Antibody recognition of a Paenibacillus N-acetyltransferase

This site on the N-acetyltransferase from Paenibacillus posed a problem of mixed chemistry. Acidic and basic side chains lay among polar strand residues and a nonpolar patch of isoleucine, proline and leucine, so a binder had to cover hydrophobic surface without leaving buried polar groups unpaired. All structures and outcomes described here were computational predictions, untested by experiment.

Target sequence: MMRQIPLDDVQAVLELLALQTTAYLVEAGLIGYKDIPPLRDSPLTLRCSKETFTGYYVNDREEGREELAGAIAWEEKGTELTITRMMVHSRHFRQGIASALIRHALTTNPQAGRFVVSTGEANLPAVRLYEKFGFHRTGKRTIAPSIALVTFEKIRGIQ

Starting antibody Fv: VH: QVQLVQSGAEVKKPGASVKVSCKASGYTFTDFNIHWVRQAPGQGLEWMGWIDPYNGITNFAQIFQGRVTLTRDTSISTAYMDLNRLKSDDTAVYYCARLRGAGVWGGEYGDDVWGAGTTVTVSS VL: DIQMTQSPSSLSASVGDRVTITCQASQDILKNLNWYQQQPGKAPKLLIYDATRLETGVPSRFSGSGSGTDFTFTISSLQPEDIGTYYCQQDYELYTFGGGTKLEIK

The predicted pose of the binder on its target:
């Protein structure tokens, strides 16, 4: 189930970093560019982060313990919320985890009038997912030769 | 506080080269791209190129391709712009600027921190 | 290359006036448009990014609107400190500045 990840808990941070590395290596492969910022993190940079991290946990029936299968991170600035990270472990793909994480961010932040997220243009699964949730393209930025990020926004209708 | 400190004014002859430095402080240098922008006397702003200080990848405006080289030294948090085969119309103020959001994937954009500029005068 | 056409090239207005500056892109650039202020003798300062988003610490009298090819920058009530030159910049495909709008106070 979903709950906030405690960044002051060393074990929680190490588990988050392992998830983040696995998930963003998949994105790096899809877009053909390895030096993306989420792959530059360390335990220290995550512990010092000002982002809010929410984890999606599943039960490991063989060990009787919870496993972090996905996470979403955001930052707030006034009435604007930027989704800064969205990750699902590759062994948990196609279980609706990414959709649940996005829905959680949209529903638990009623004060936000505008949501923003970016992803690699060539990360078509992520692009389609954000469009499904009513995000629409507002920008594009080249980050390396032939490699671009696309930016999406969703407006709640009240600012 | 976040700042970019540029090297001093240069006077050059046509055909020479110039190297302008831009030292970053108050933030993690490798997390943000550095842009180079120039402004000829009485003219508007002209983008020259950018460098990602993490890996040294660069991109340039077409008119500068082959004349400009962008480099950095991460050990001293400093970016460099080299312009060769100088002409009199290269006389300008050269700015470095930091691109917002490079440290967080999908962040905000725009050049949020600027150096004070370096005047380069090219005259015979 | 994407060209940015900025209008007017200069204008003069009184304190308290509403000031409007326009910027037109040669192709659809979505909301990839930033606005900068350059006061005399100073480096540019970012005011607005992503066409409409106000930079931290920038007064609310400044605003931006538009998408696609047509963009507008507005100062709702001109103040004496707003003198300078204003530039739009596209960041959709590489980077291109508009020609600038020099703003003078009567």
């Amino acid at each position: 189930m979903m709950r906030q990840i405690p960044l002051d808990d060393v074990q929680a941070v190490l588990e988050l970093l392992a998830l983040q590395t696995t998930a963003y290596l998949v994105e790096a492969g899809l877009i053909g560019y390895k030096d993306i910022p989420p792959l530059r993190d360390s335990p220290l940079t995550l512990r010092c982060s000002k982002e809010t991290f929410t984890g999606y946990y599943v039960n490991d029936r063989e060990e009787g313990r919870e496993e972090l299968a996905g996470a979403i991170a955001w930052e707030e600035k006034g009435t604007e919320l930027t989704i800064t990270r969205m990750m699902v472990h590759s062994r948990h793909f196609r279980q609706g985890i990414a959709s649940a994480l996005i829905r959680h961010a949209l529903t638990t932040n009623p004060q936000a009038g505008r949501f923003v997220v970016s992803t690699g243009e060539a990360n078509l699964p992520a692009v389609r997912l954000y469009e499904k949730f009513g995000f629409h393209r507002t920008g594009k930025r080249t980050i390396a030769p032939s490699i671009a990020l696309v930016t999406f926004e969703k407006i709640r209708g009240i600012q | 506080q976040v700042q970019l400190v540029q090297s001093g004014a240069e006077v050059k002859k046509p055909g020479a080269s110039v190297k302008v430095s831009c030292k970053a402080s108050g933030y993690t240098f490798t997390d943000f791209n550095i842009h180079w922008v120039r402004q000829a006397p009485g003219q508007g702003l002209e983008w020259m190129g950018w460098i990602d200080p993490y890996n040294g990848i660069t991109n340039f405006a077409q008119i500068f391709q082959g004349r400009v080289t962008l480099t950095r030294d991460t050990s001293i948090s400093t970016a460099y712009m080299d312009l060769n085969r100088l002409k009199s119309d290269d006389t300008a103020v050269y700015y470095c600027a930091r691109l917002r959001g490079a440290g967080v994937w999908g962040g905000e954009y725009g050049d949020d921190v600027w150096g004070a500029g370096t005047t380069v005068t090219v005259s015979s | 290359d994407i060209q940015m056409t900025q209008s007017p090239s200069s204008l003069s207005a009184s304190v308290g006036d509403r000031v409007t500056i326009t910027c037109q892109a040669s192709q659809d650039i979505l909301k990839n448009l930033n606005w900068y202020q350059q006061q005399p003798g100073k480096a540019p300062k970012l005011l607005i990014y992503d066409a409409t988003r106000l930079e931290t610490g920038v007064p609310s009298r400044f605003s931006g609107s538009g998408s696609g090819t047509d963009f507008t920058f507005t100062i709702s009530s001109l103040q004496p400190e707003d003198i300078g030159t204003y530039y739009c910049q596209q960041d959709y495909e590489l980077y291109t500045f508009g020609g600038g709008t020099k703003l003078e106070i009567k």

Numbering is sequential along each chain. Antibody residues are marked heavy or light, and all others belong to the target.

Initially, heavy W105 in CDR-H3 lay against I31, I36, P37, P38 and L149. CDR-H2 met Y33, D35, R40 and I143, while the light chain bordered the strand from T138 to K140. Each variant was made from, and compared with, the best design so far, called the template.

(1) Heavy D52W was predicted to weaken binding greatly. The aspartate had formed a salt bridge with R40, and the variant could not be placed reliably on the target. Lost charge pairing and the bulk of the indole were both plausible causes.

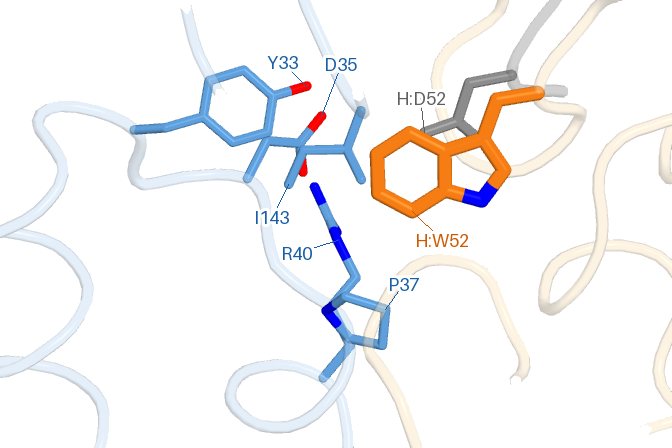
Heavy D52W with target Y33, D35, P37, R40 and I143, showing the old side chain in gray, the new in orange and target residues in blue. Each close-up shows one of several predicted models, with close polar atoms joined by dashes; some don't hold up in repeat predictions, and the text doesn't count them.

(2) Together, heavy D52F, heavy N55D, heavy W105F and heavy Y109I were predicted to weaken binding severely. The original residues had supplied, respectively, the R40 salt bridge, hydrogen bonds to Y33 and D35, cover for the nonpolar patch, and packing against R141. No dependable complex emerged, and the damage could not be assigned to one mutation.

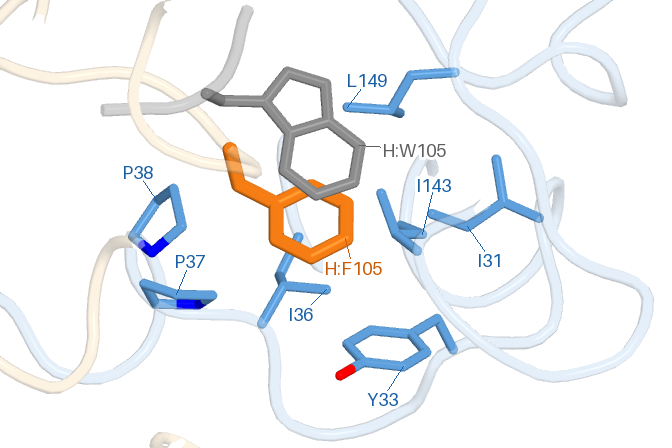
Heavy W105F among target I31, I36, P37, P38 and L149.

(3) Heavy V104G was predicted to strengthen binding, and this variant became the template. Valine had rested against T84, whereas glycine only grazed T84 and S118, but the neighbouring heavy W105 gained a hydrogen bond to E27. Removing the side chain may have let the loop seat its tryptophan better.

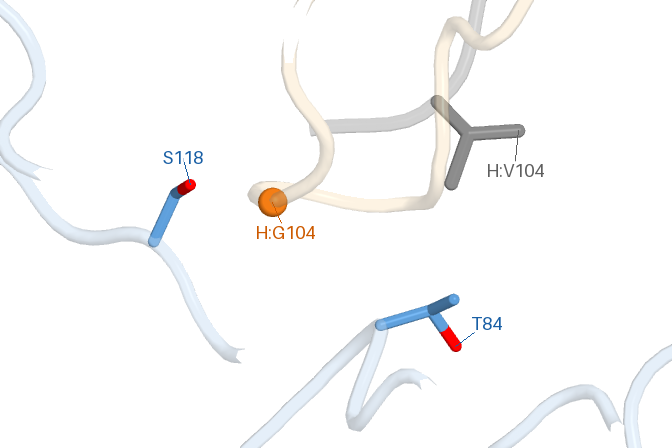
Heavy V104G near target T84 and S118, with the old binder laid onto the new pose.

(4) A large loss of predicted binding followed heavy Y54S. The tyrosine had lain against D35 and R40, and with serine the antibody had no well-defined placement. The small side chain probably could not replace the ring's broad contact.

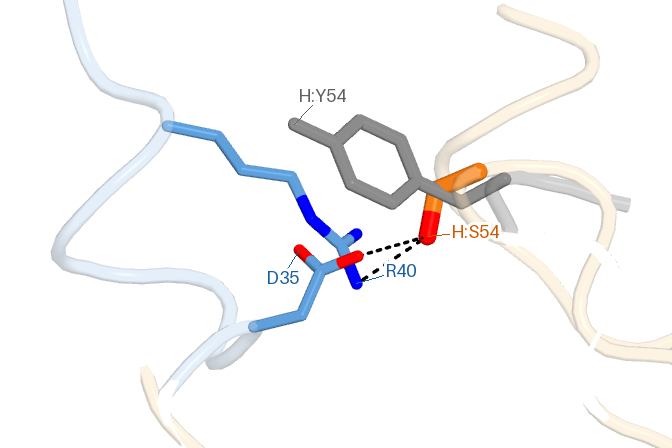
Heavy Y54S beside target D35 and R40.

(5) Heavy I57Y was predicted to weaken binding. Isoleucine had fitted against Y33 and P145, but tyrosine made only glancing contact with Y33 and D35, and heavy Y54 lost its packing against D35. The larger ring appeared to unsettle the local fit.

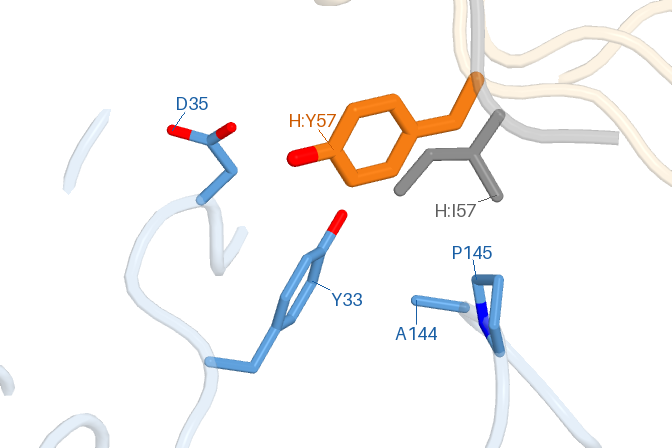
Heavy I57Y with target Y33, D35, A144 and P145.

(6) With light N32Q, predicted binding weakened sharply. Asparagine had contacted G139 and hydrogen-bonded to the backbone of K140, while the variant yielded no trustworthy complex. Since glutamine kept the amide, its extra methylene was the likely problem so close to the target backbone.

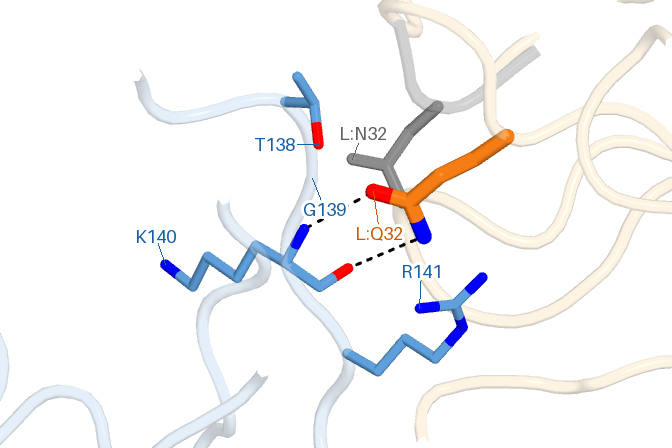
Light N32Q alongside target T138, G139, K140 and R141.

(7) The combination of heavy Y54E, heavy A102P, heavy G104Y and light K31Y was predicted to weaken binding greatly. In the template, heavy Y54 had covered D35 and R40, light K31 had engaged T138, and the two small CDR-H3 residues had only skimmed the target. The variant's placement was uncertain. Repulsion from D35 or a crowded, stiffened loop might have contributed, but neither was tested alone.

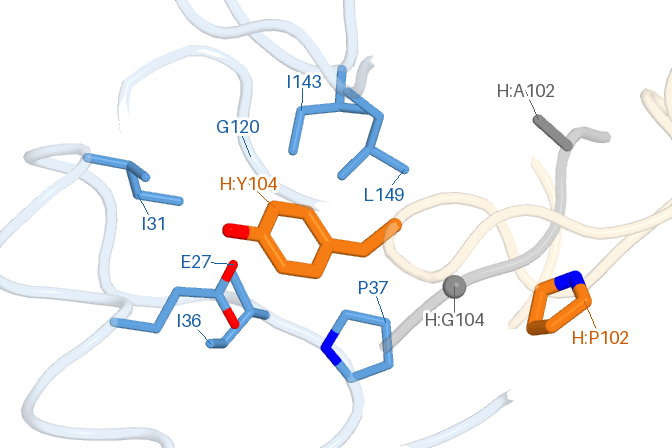
Heavy G104Y and heavy A102P near target E27, I31, I36, P37 and L149, with the variant laid onto the earlier design's pose.

(8) Heavy G104L weakened predicted binding. The glycine's faint contacts with T84 and S118 gave way to equally faint ones with P37 and R85. Although heavy Y109 gained packing against R141, heavy W105 lost its hydrogen bond to E27. That bond had also been absent with valine, suggesting that glycine helped by accommodating its neighbour.

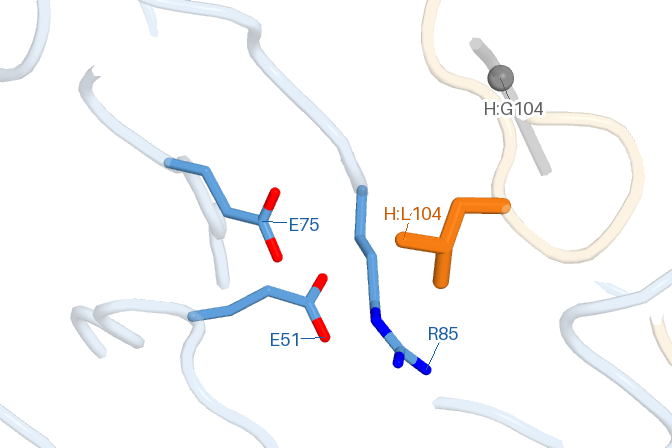
Heavy G104L with target E51, E75 and R85, the old binder laid onto the new pose.

(9) Light Y92H was predicted to weaken binding. Both rings lay against K140, and heavy Y109 gained contact with R141, so the contacts did not explain the decline.

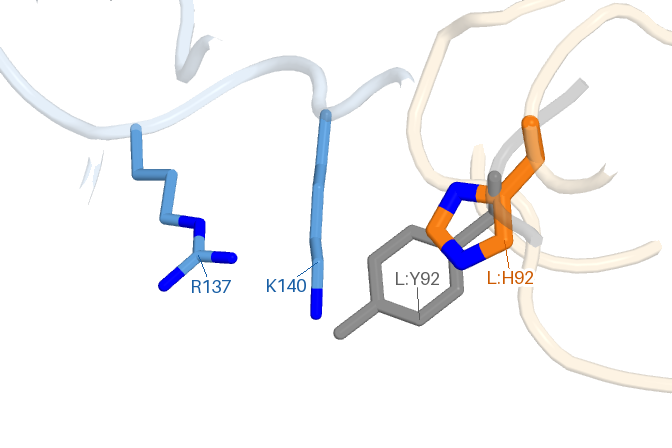
Light Y92H beside target R137 and K140.

(10) For light K31G, the prediction was weaker binding. The backbone hydrogen bond with T138 survived, but packing against that residue disappeared. New contacts, from heavy Y109 to R141 and a hydrogen bond from light Y49 to K77, apparently did not compensate.

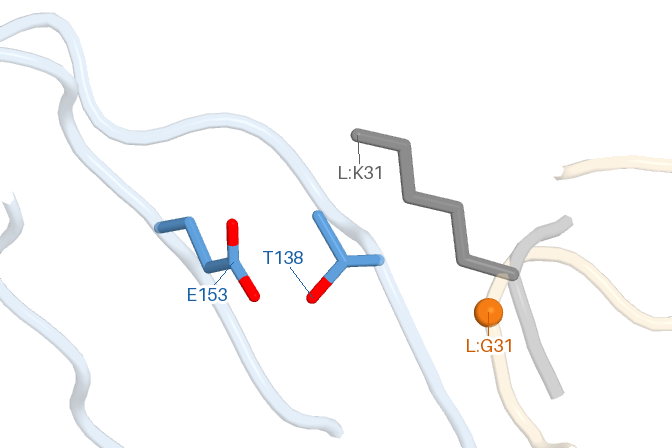
Light K31G near target T138 and E153.

(11) Heavy G103I was predicted to strengthen binding and joined heavy V104G in the template. Glycine's backbone hydrogen bond to S118 was lost, and isoleucine merely brushed P37. Elsewhere, K77 lost a hydrogen bond with light T56 but was no longer close to the like charge of heavy R100. Relief of that repulsion may have helped, as the isoleucine's own contacts explained little.

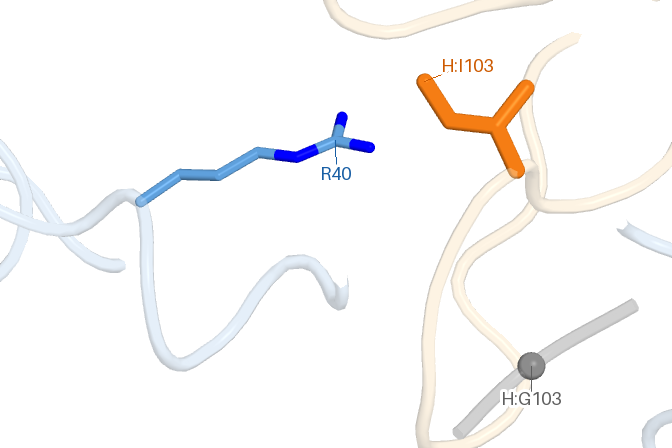
Heavy G103I with target R40, the old binder laid onto the new pose.

(12) Predicted binding weakened with heavy I57K. Isoleucine had contacted Y33, A144 and P145, of which lysine kept only Y33. Light R53 gained packing against E80, but heavy W105 lost contact with Y24 and heavy R100 again approached K77. As with tyrosine earlier, the position seemed better suited to a compact aliphatic side chain.

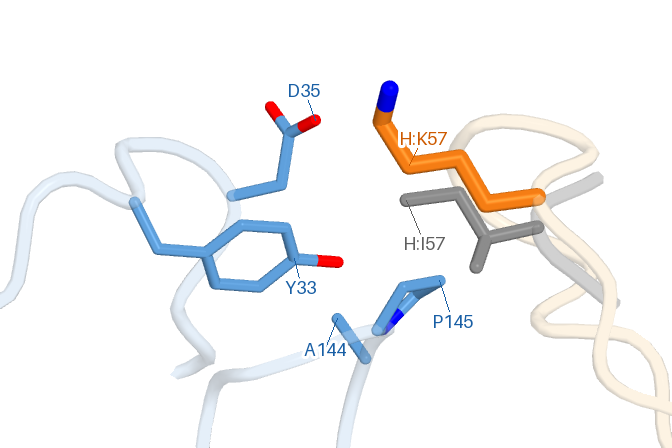
Heavy I57K among target Y33, D35, A144 and P145.

(13) Heavy W50M, heavy Y54F, light L30T and light R53Q were jointly predicted to weaken binding. Methionine lost the tryptophan's packing against I143 and A144, while phenylalanine preserved contact with D35 and R40. Threonine gave up R137 and G139 but hydrogen-bonded to the T138 backbone. Glutamine removed both a salt bridge with E80 and a like charge near R114. The losses presumably outweighed new light-chain interactions with K77, E80 and R114, though no mutation's effect was isolated.

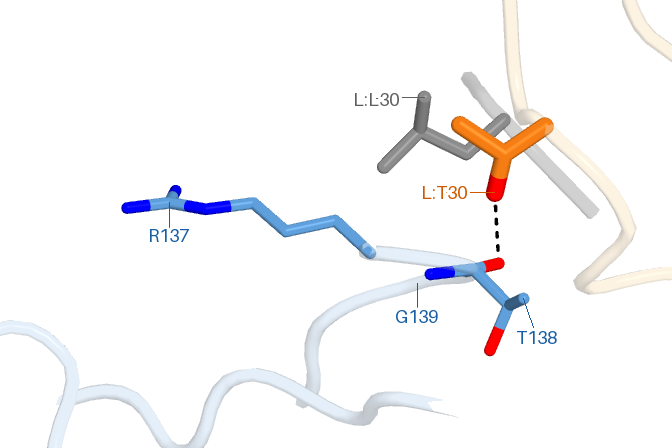
Light L30T alongside target R137, T138 and G139.

(14) Heavy D52E was predicted to weaken binding. The R40 salt bridge persisted, yet heavy W50 lost its packing against I143, and Y33 lost both its hydrogen bond with heavy N55 and its contact with heavy I57. The longer acid probably kept its partner by displacing the surrounding loop.

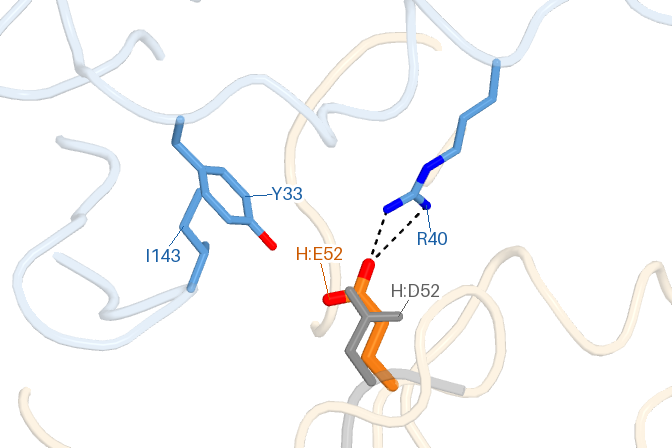
Heavy D52E with target Y33, R40 and I143.

(15) Heavy A102F, heavy G106Q, heavy G107M and light K31R together were predicted to strengthen binding, and all were retained. Three positions with little or no contact now engaged the target: heavy F102 met P37 and L149, heavy Q106 lay against T82 and T84 and hydrogen-bonded to S118, and heavy M107 rested on R141. Light R31 kept the T138 contacts and added a salt bridge with E153. These gains apparently outweighed new like-charge approaches to R114 and R141 and the loss of light N32 packing against G139, but the credit could not be divided.

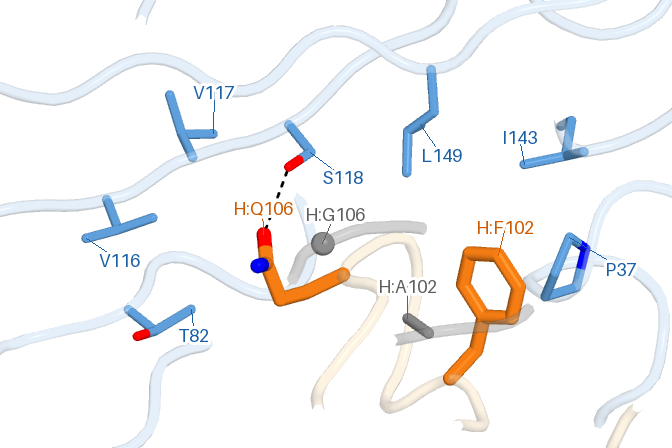
Heavy G106Q and heavy A102F among target P37, T82, S118, I143 and L149.

This last variant was the best overall and was predicted to bind far more strongly than the starting antibody. It carried A102F, G103I, V104G, G106Q and G107M in the heavy chain and K31R in the light chain.

Final sequence: VH: QVQLVQSGAEVKKPGASVKVSCKASGYTFTDFNIHWVRQAPGQGLEWMGWIDPYNGITNFAQIFQGRVTLTRDTSISTAYMDLNRLKSDDTAVYYCARLRGFIGWQMEYGDDVWGAGTTVTVSS VL: DIQMTQSPSSLSASVGDRVTITCQASQDILRNLNWYQQQPGKAPKLLIYDATRLETGVPSRFSGSGSGTDFTFTISSLQPEDIGTYYCQQDYELYTFGGGTKLEIK

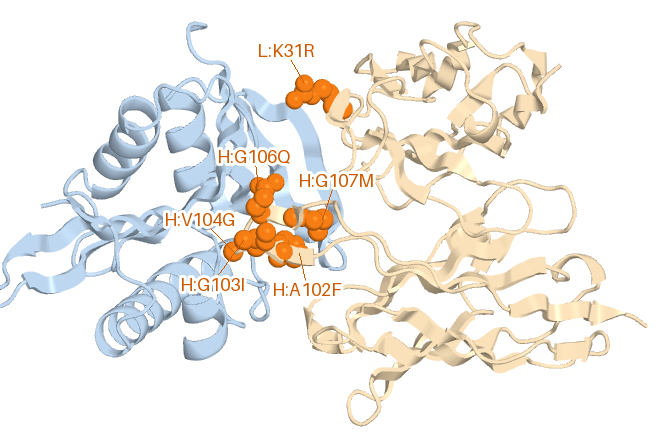
The final complex, with the target in pale blue, the binder in pale orange and side chains that differ from the start as orange spheres.

The predictions favored a CDR-H3 built around heavy W105, which covered the nonpolar patch and hydrogen-bonded to E27, with glycine beside it at heavy 104. Larger side chains suited the surrounding positions: isoleucine at heavy 103 and, tested only as a group with light R31, an aromatic ring at heavy 102, an amide at heavy 106 and a flexible hydrophobe at heavy 107.

In CDR-H2, they favored a short acid at heavy 52 facing R40, a ring at heavy 54, a branched hydrophobe at heavy 57 and, less certainly, tryptophan at heavy 50. Along the target strand, they favored a long basic residue at light 31, a short amide at light 32 and tyrosine at light 92. The changes to avoid were adding bulk at heavy 104, trimming side chains that already lay against the target, and lengthening heavy D52 or light N32 by even one methylene.